Target, the three component ABC system middle component from Enterobacterales (possibly one domain of it): MIVTHDIYAETNPAFCSLVISQFCNYYKLSVGKNPNIVLVYLILPLVLSNDLDQTFLKTNIKTGLLVWLDRNPSILINLDRRINSTLDISTEAIKFGCLTTILNLEDDGTISADISTLPRIKNNNAIMIKKSRQLGYWFSEMGSARATLEAMGLSL

Starting binder, a 64-residue minibinder: MSEKEKKKKRIKIIFKFLDKLEKIFRELAKKMGKSKKAKKYHKKFFKKIDKLFDKFEKALKKIK

Backbone model:
């Protein structure tokens, strides 16, 4: 695996916008509502972290956020570093999505995806797409953006 | 204002909002789980988010 190519591919705004769109789509499939944009800033830190790929083994959309965190308590130890290292990437991906209409940011701060115009992505990125889709379901079942952020260690 | 001008103004408002939101999250990332003061900052975080969303909504309504 060539590190330079993987880093470039993973941080490309178009690809990251696709990852975000999968999260938004599956969030909406789960609960019929679009996610609050604050949740999107948690997606790339988790999806782009290859060392978390193992934590998604033997999981599906029904596993749930709290079960996943209970099985893998170390996820939260470095979350602040993962968020900090991906903030600019997340911002650029959302901007790209809005410019290209892949993403639509509503007046109330919720965000939707139009995946009908996206090319199919299969092979090399399947695990990242799986992670994004499952996080969509898992975050949606927390009841609110605040509840999700609190579970991820951003408690009040 | 033409529809084209409204779209350009909307994007500008969205980008400014995203830049401000990124800054708020960067402050949060510095404070996560580190001290007794982190709990006080987390409460402040949600207040900042609420204010930012209110301003964003108002700005977009003015161009509809």
């Amino acid at each position: 695996m060539i590190v330079t190519h993987d880093i470039y591919a993973e941080t490309n705004p178009a690809f990251c916008s696709l990852v975000i769109s999968q999260f938004c789509n599956y969030y909406k499939l789960s609960v019929g509502k679009n996610p609050n944009i604050v949740l999107v800033y948690l997606i790339l830190p988790l999806v782009l972290s290859n060392d978390l790929d193992q934590t998604f083994l033997k999981t599906n959309i029904k596993t749930g956020l709290l079960v996943w965190l209970d099985r893998n308590p170390s996820i939260l130890i470095n979350l602040d570093r993962r968020i900090n290292s991906t903030l600019d990437i997340s911002t650029e991906a959302i901007k790209f999505g809005c410019l290209t209409t892949i993403l639509n940011l509503e007046d109330d701060g919720t965000i939707s995806a139009d995946i009908s115009t996206l090319p199919r992505i299969k092979n090399n990125n399947a695990i990242m797409i799986k992670k994004s889709r499952q996080l969509g379901y898992w975050f949606s079942e927390m009841g609110s953006a605040r509840a999700t952020l609190e579970a991820m260690g951003l408690s009040l | 204002m033409s529809e084209k001008e409204k779209k350009k103004k909307r994007i500008k408002i969205i980008f400014k909002f995203l830049d401000k939101l990124e800054k708020i999250f960067r402050e949060l990332a510095k404070k996560m789980g580190k001290s007794k003061k982190a709990k006080k900052y987390h409460k402040k975080f949600f207040k900042k988010i609420d204010k930012l969303f209110d301003k964003f909504e108002k700005a977009l309504k003015k161009i509809k």

The site is largely helical. The binder's first helix lies along target Leu99, Lys95, Leu87 and Tyr41. Its second runs from target Leu154, past Arg146 and Leu149, to a loop around Asp107. All structures and outcomes here are computed rather than measured, with binding changes reflecting how a model rates each variant's interface. The baseline is the best design so far, and every edit is to the binder.

What happens when F15Q and H42T make both helices more polar?

Result: A large predicted loss. Binder Phe15 rests on target Lys95 and Leu99, whereas Gln15 keeps only Lys95. Binder His42 meets target Leu154, Ser155 and Leu156 and hydrogen-bonds to the Ser155 backbone, while the shorter Thr42 only grazes the surface. Either edit could be responsible.

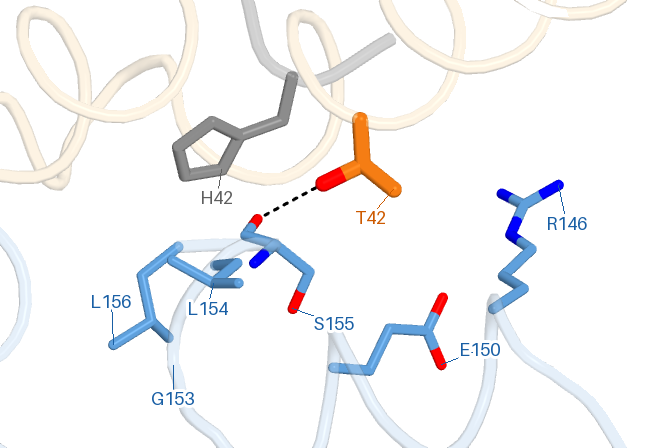
H42T near target Leu154, Ser155 and Leu156, with the old side chain gray, the new one orange and target residues blue. Throughout, dashed lines are the polar contacts of just the one model drawn; the text counts only contacts that most of the models share.

How do I49T and F53I, on the second helix, compare with the baseline?

Result: Predicted affinity is about the same, so the baseline stays. Binder Thr49 touches target Val38 just as Ile49 does. Ile53 gives up the ring's contacts with target Asn36, Ile37 and Val38, retaining Gly109. New packing elsewhere, including binder Leu18 on target Ile37, may compensate.

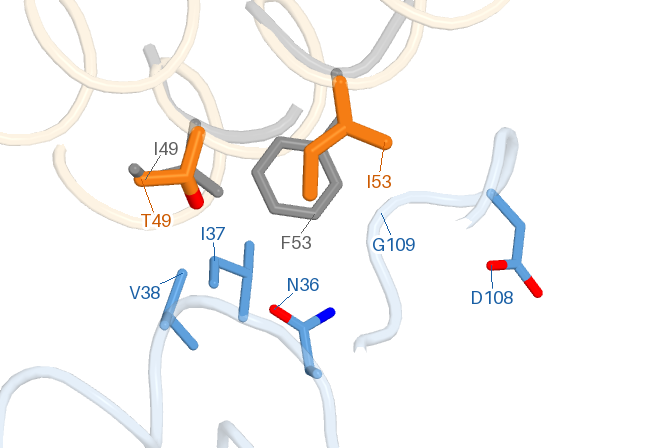
F53I and I49T near target Ile37, Val38 and Gly109.

What does the model make of I11Y with F56N?

Result: The pair underperforms badly in silico. In the baseline, binder Ile11 sits against target Leu99, and Phe56 covers target Leu105 and Asp107. The variant cannot be placed reliably, so its contacts are unknown. Tyrosine may crowd the first spot, or polar asparagine may cover the second poorly.

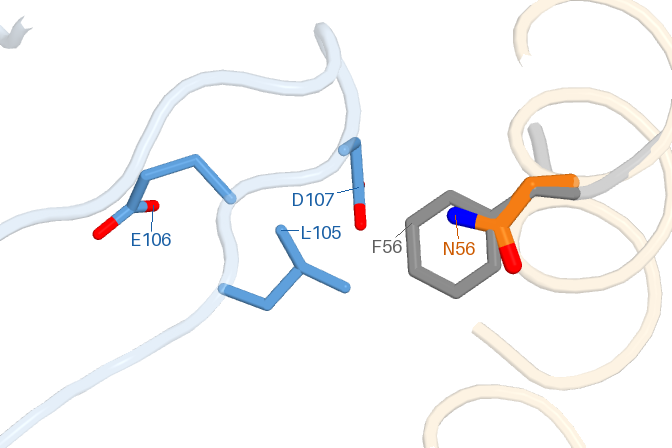
F56N near target Leu105, Glu106 and Asp107.

What if F46M exchanges a ring for a flexible hydrophobic chain?

Result: This edit is expected to reduce affinity sharply. Binder Phe46 spans target Arg146, Leu149 and Leu156, but methionine reaches only Leu156. Binder Glu57 also leaves target Asp107. Hydrophobicity alone seems insufficient here, and the ring's broad face probably matters.

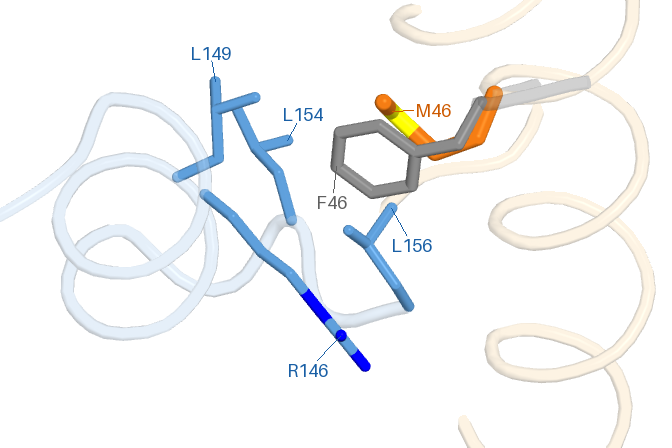
F46M near target Arg146, Leu149 and Leu156.

How does the first helix respond to I11V and F15R?

Result: A large predicted loss, with no dependable model of the complex. Binder Ile11 and Phe15 both cover target Leu99 in the baseline. Valine offers less surface, and arginine would bring positive charge near target Lys95. Both explanations are plausible, and this round cannot separate them.

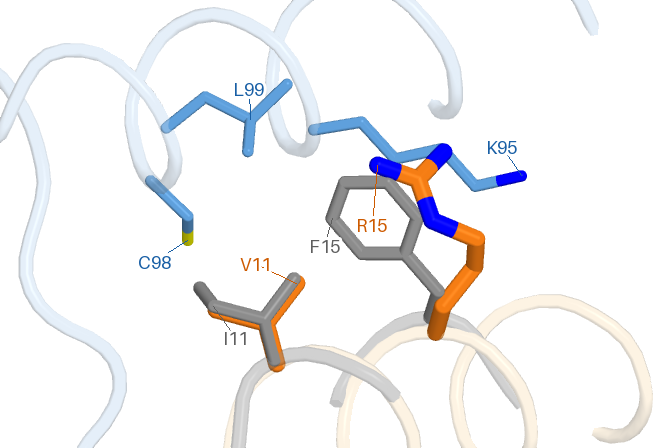
F15R and I11V, laid onto the earlier design's pose, near target Lys95, Cys98 and Leu99.

What follows from L21F together with K43D?

Result: The variant outperforms the baseline in silico and replaces it. Binder Leu21 touches target Tyr41, and Phe21 extends that contact to Ile37 and Val38. Binder Lys43 has no stable partner, whereas Asp43 forms a salt bridge with target Arg146. Fuller packing and complementary charge could each help, but neither is tested alone.

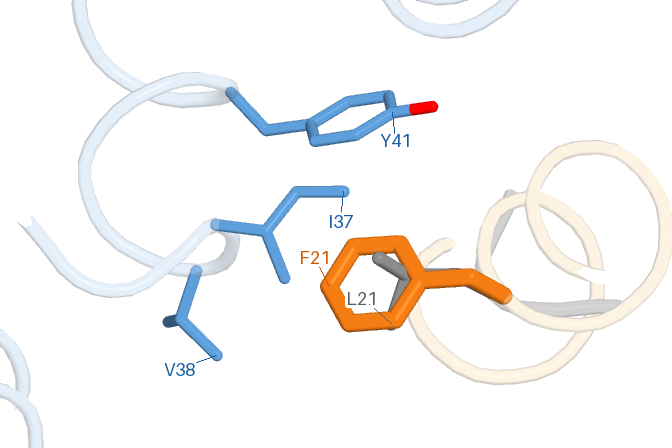
L21F near target Ile37, Val38 and Tyr41.

Does I63V, in the binder's tail, make a difference?

Result: Predicted binding is essentially unchanged, and the edit is dropped. Neither side chain keeps contact with the target, which probably explains why losing a methyl group matters so little.

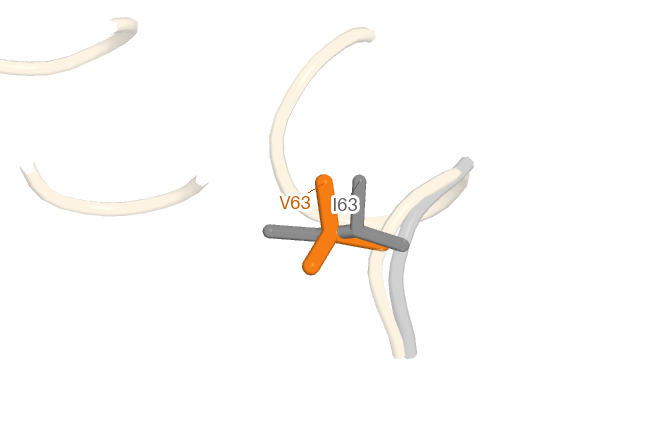
I63V, with no target residue close enough to draw.

What does H42L do on the second helix?

Result: It is expected to enhance affinity, and it joins the baseline. By this round, binder His42 rests on target Glu150. Leucine keeps that contact and adds target Leu149, while binder Ala38 now meets target Leu154. A nonpolar side chain long enough to reach Leu149 appears to suit this spot.

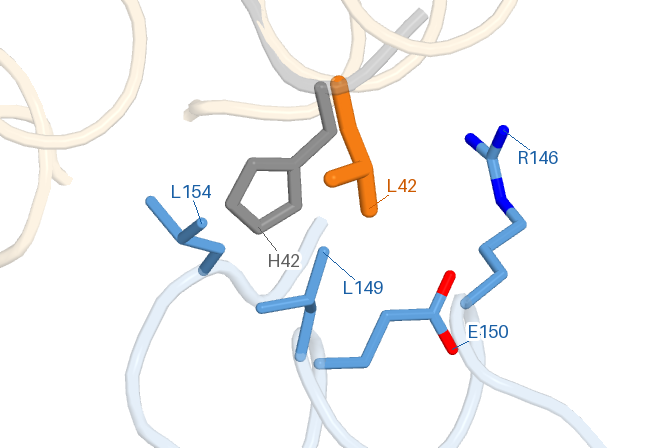
H42L near target Leu149 and Glu150.

How does F25L fare alongside D43K?

Result: A predicted loss. Binder Phe25 lies among target Val38, Tyr41, Leu42, Ile83 and Leu87, and the smaller leucine keeps only Tyr41 and Leu87. Binder Lys43 forfeits the salt bridge and just brushes the like-charged target Arg146. An underfilled pocket, the reversed charge or both may be the cause.

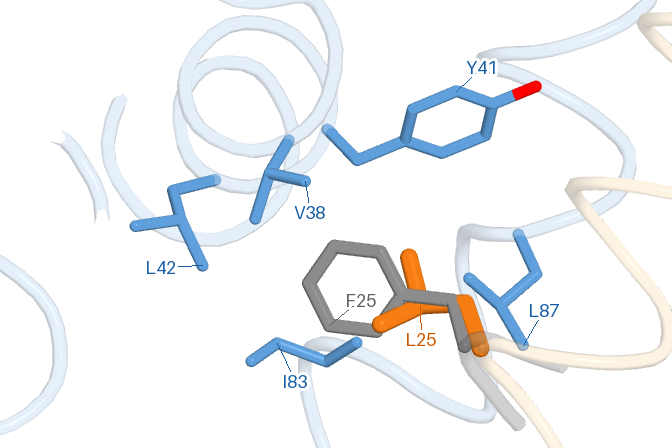
F25L near target Val38, Tyr41, Leu42, Ile83 and Leu87.

And what about F21L combined with L42Q?

Result: This variant underperforms by a wide margin in silico. Binder Leu21 loses target Val38, and binder Gln42 keeps target Glu150 but loses Leu149. A polar amide plausibly fits that hydrophobic neighbor poorly, though the paired edits leave the cause open.

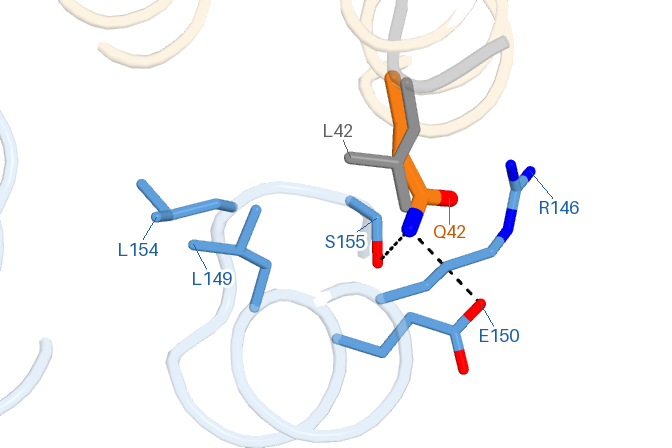
L42Q near target Leu149 and Glu150.

What happens with F21R and F46M together?

Result: Affinity is expected to fall steeply, and the model finds no convincing placement. Arginine would put a charge against target Ile37, Val38 and Tyr41, while methionine removes the ring covering target Ala145, Arg146 and Leu149. F46M has already brought a large loss alone, so arginine's share is unknown.

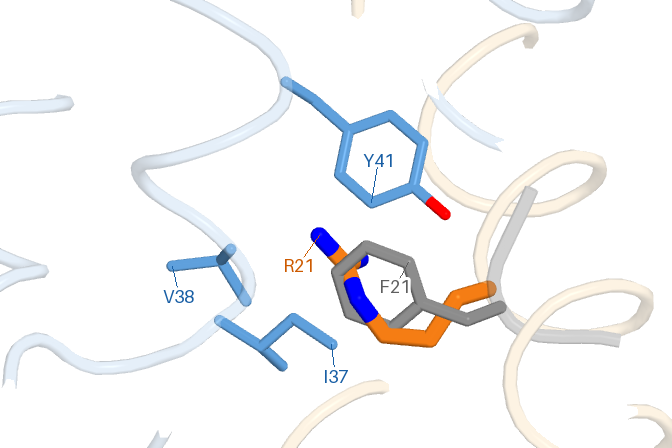
F21R near target Ile37, Val38 and Tyr41.

How does F21L behave when its partner is K30M?

Result: There is no clear predicted change, and the baseline stands. Binder Leu21 again lets go of target Val38, and Met30 skims target Asn84 where Lys30 has no lasting contact. Leucine seems acceptable at position 21, which points to L42Q as the likelier cause of the earlier loss.

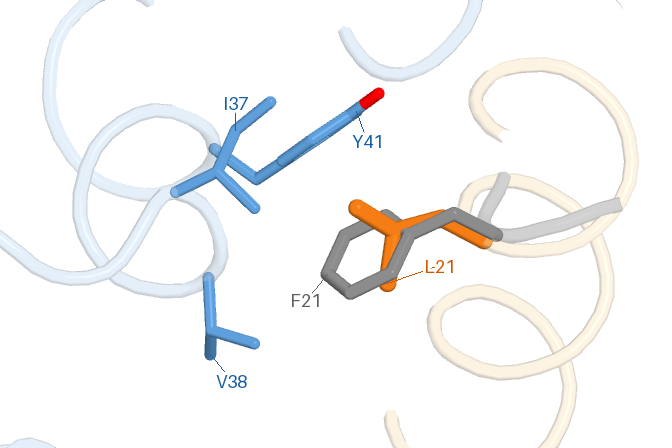
F21L near target Ile37, Val38 and Tyr41.

What comes of adding one ring and removing another, with A38F and F53I?

Result: A predicted gain, and both edits carry forward. Binder Phe38 adds target Gly153 to alanine's contact with Leu154. Nearby, binder Met32 also meets Gly153, and binder Gly33 forms a backbone hydrogen bond with it. Ile53 trades target Ile37 for Asp108 and keeps Gly109. F53I was part of a neutral pair earlier, so Phe38 is the likelier contributor, though it is never tested alone.

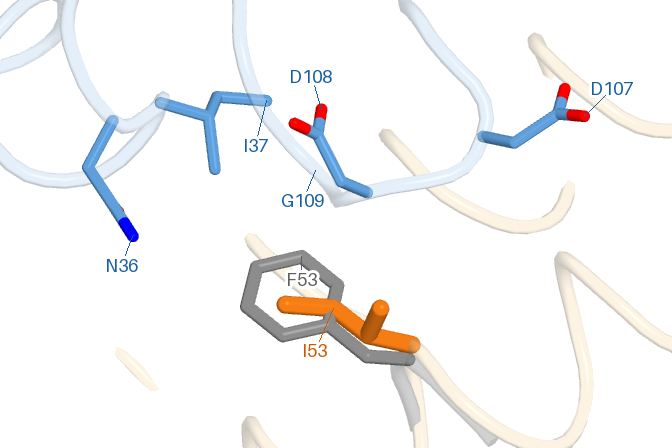
F53I near target Ile37, Asp108 and Gly109.

What if F21L and D43K now restore the starting residues at those positions?

Result: The variant performs about level with the baseline in silico and is not kept. Binder Leu21 loses target Val38, and Lys43 loses the salt bridge to target Arg146. Binder Phe46 and Ile49 pick up Val38, perhaps compensating, but the contacts do not fully explain why a once helpful pair is now dispensable.

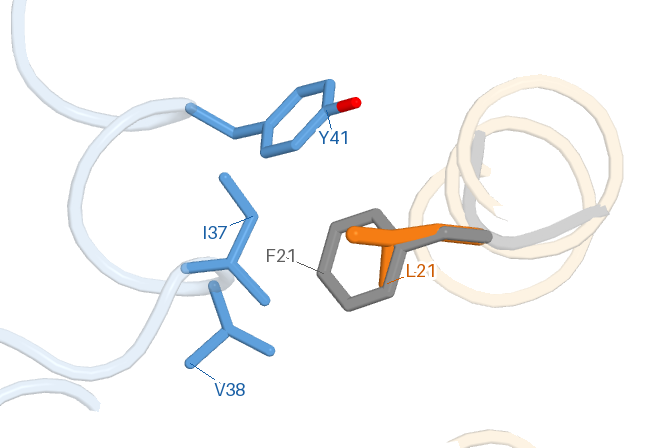
F21L near target Ile37, Val38 and Tyr41.

What is the effect of trimming a side chain with I53A?

Result: Predicted affinity holds steady, as does the baseline. Alanine gives up the contacts of binder Ile53 with target Asp108 and Gly109, suggesting that they contribute little. Binder Lys34 also gains a hydrogen bond to the backbone of target Ile77.

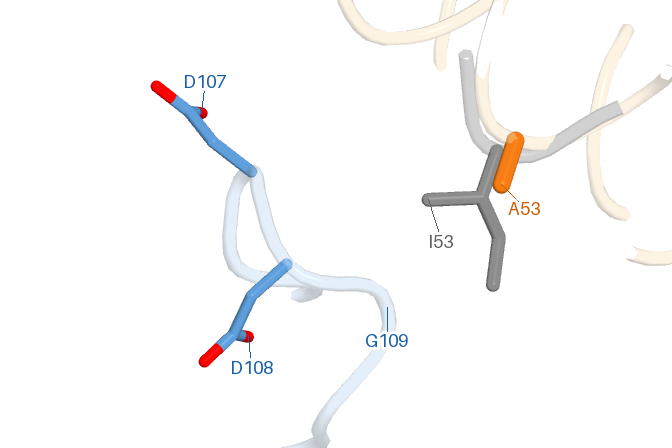
I53A near target Asp108 and Gly109.

How does the polar alternative, I53T, compare?

Result: No appreciable predicted gain or loss, so isoleucine stays. Binder Thr53 touches target Asp108 but not Gly109. This position beside a polar loop appears to tolerate differences in both size and polarity.

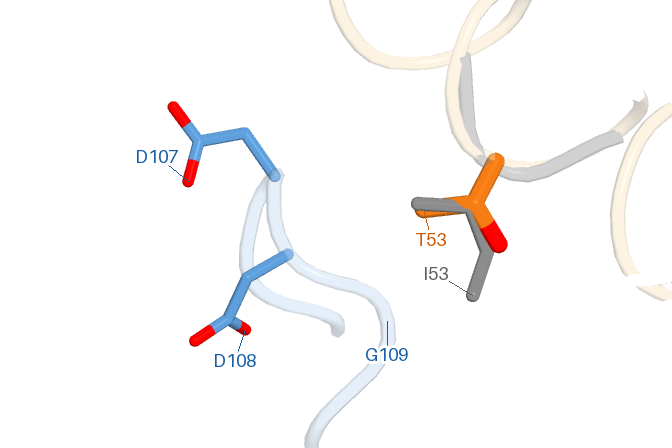
I53T near target Asp108 and Gly109.

The best design carries L21F, A38F, H42L, K43D and F53I. It far outperforms the start in silico, with a confidently modelled interface.

Its sequence is: MSEKEKKKKRIKIIFKFLDKFEKIFRELAKKMGKSKKFKKYLDKFFKKIDKLIDKFEKALKKIK

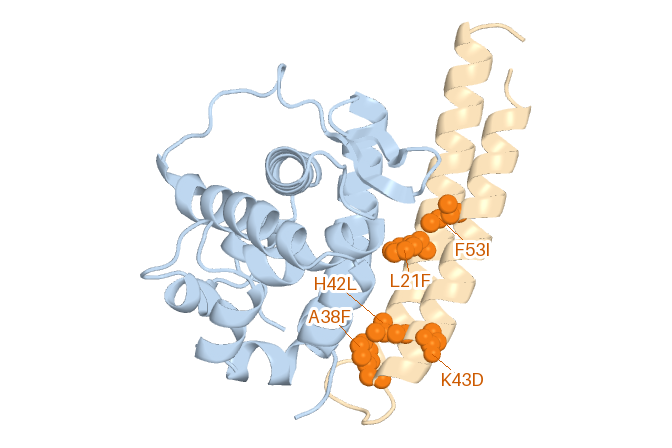
The whole final complex, with the target pale blue, the binder pale orange and side chains that differ from the start as orange spheres.

For this target, the predictions favor broad hydrophobic coverage from both binder helices. The clearest evidence, from single edits, centers on target Leu149. Binder position 46 does much better with phenylalanine than methionine, and position 42 does better with leucine than histidine. Paired edits also support binder Phe25 in the pocket around target Tyr41 and Leu87, Phe38 against target Gly153 and Leu154, Ile11 and Phe15 over target Leu99, and Phe56 on target Leu105.

Binder position 21 accepts phenylalanine or leucine beside target Ile37 and Tyr41. Binder Asp43 complements target Arg146 but appears optional in the best design, and positions 53 and 63 tolerate the substitutions tried. The predictions argue against shrinking the rings at binder positions 25 and 46, and against polar or charged replacements at 15, 21, 42 and 56, although those replacements were only tested alongside another edit.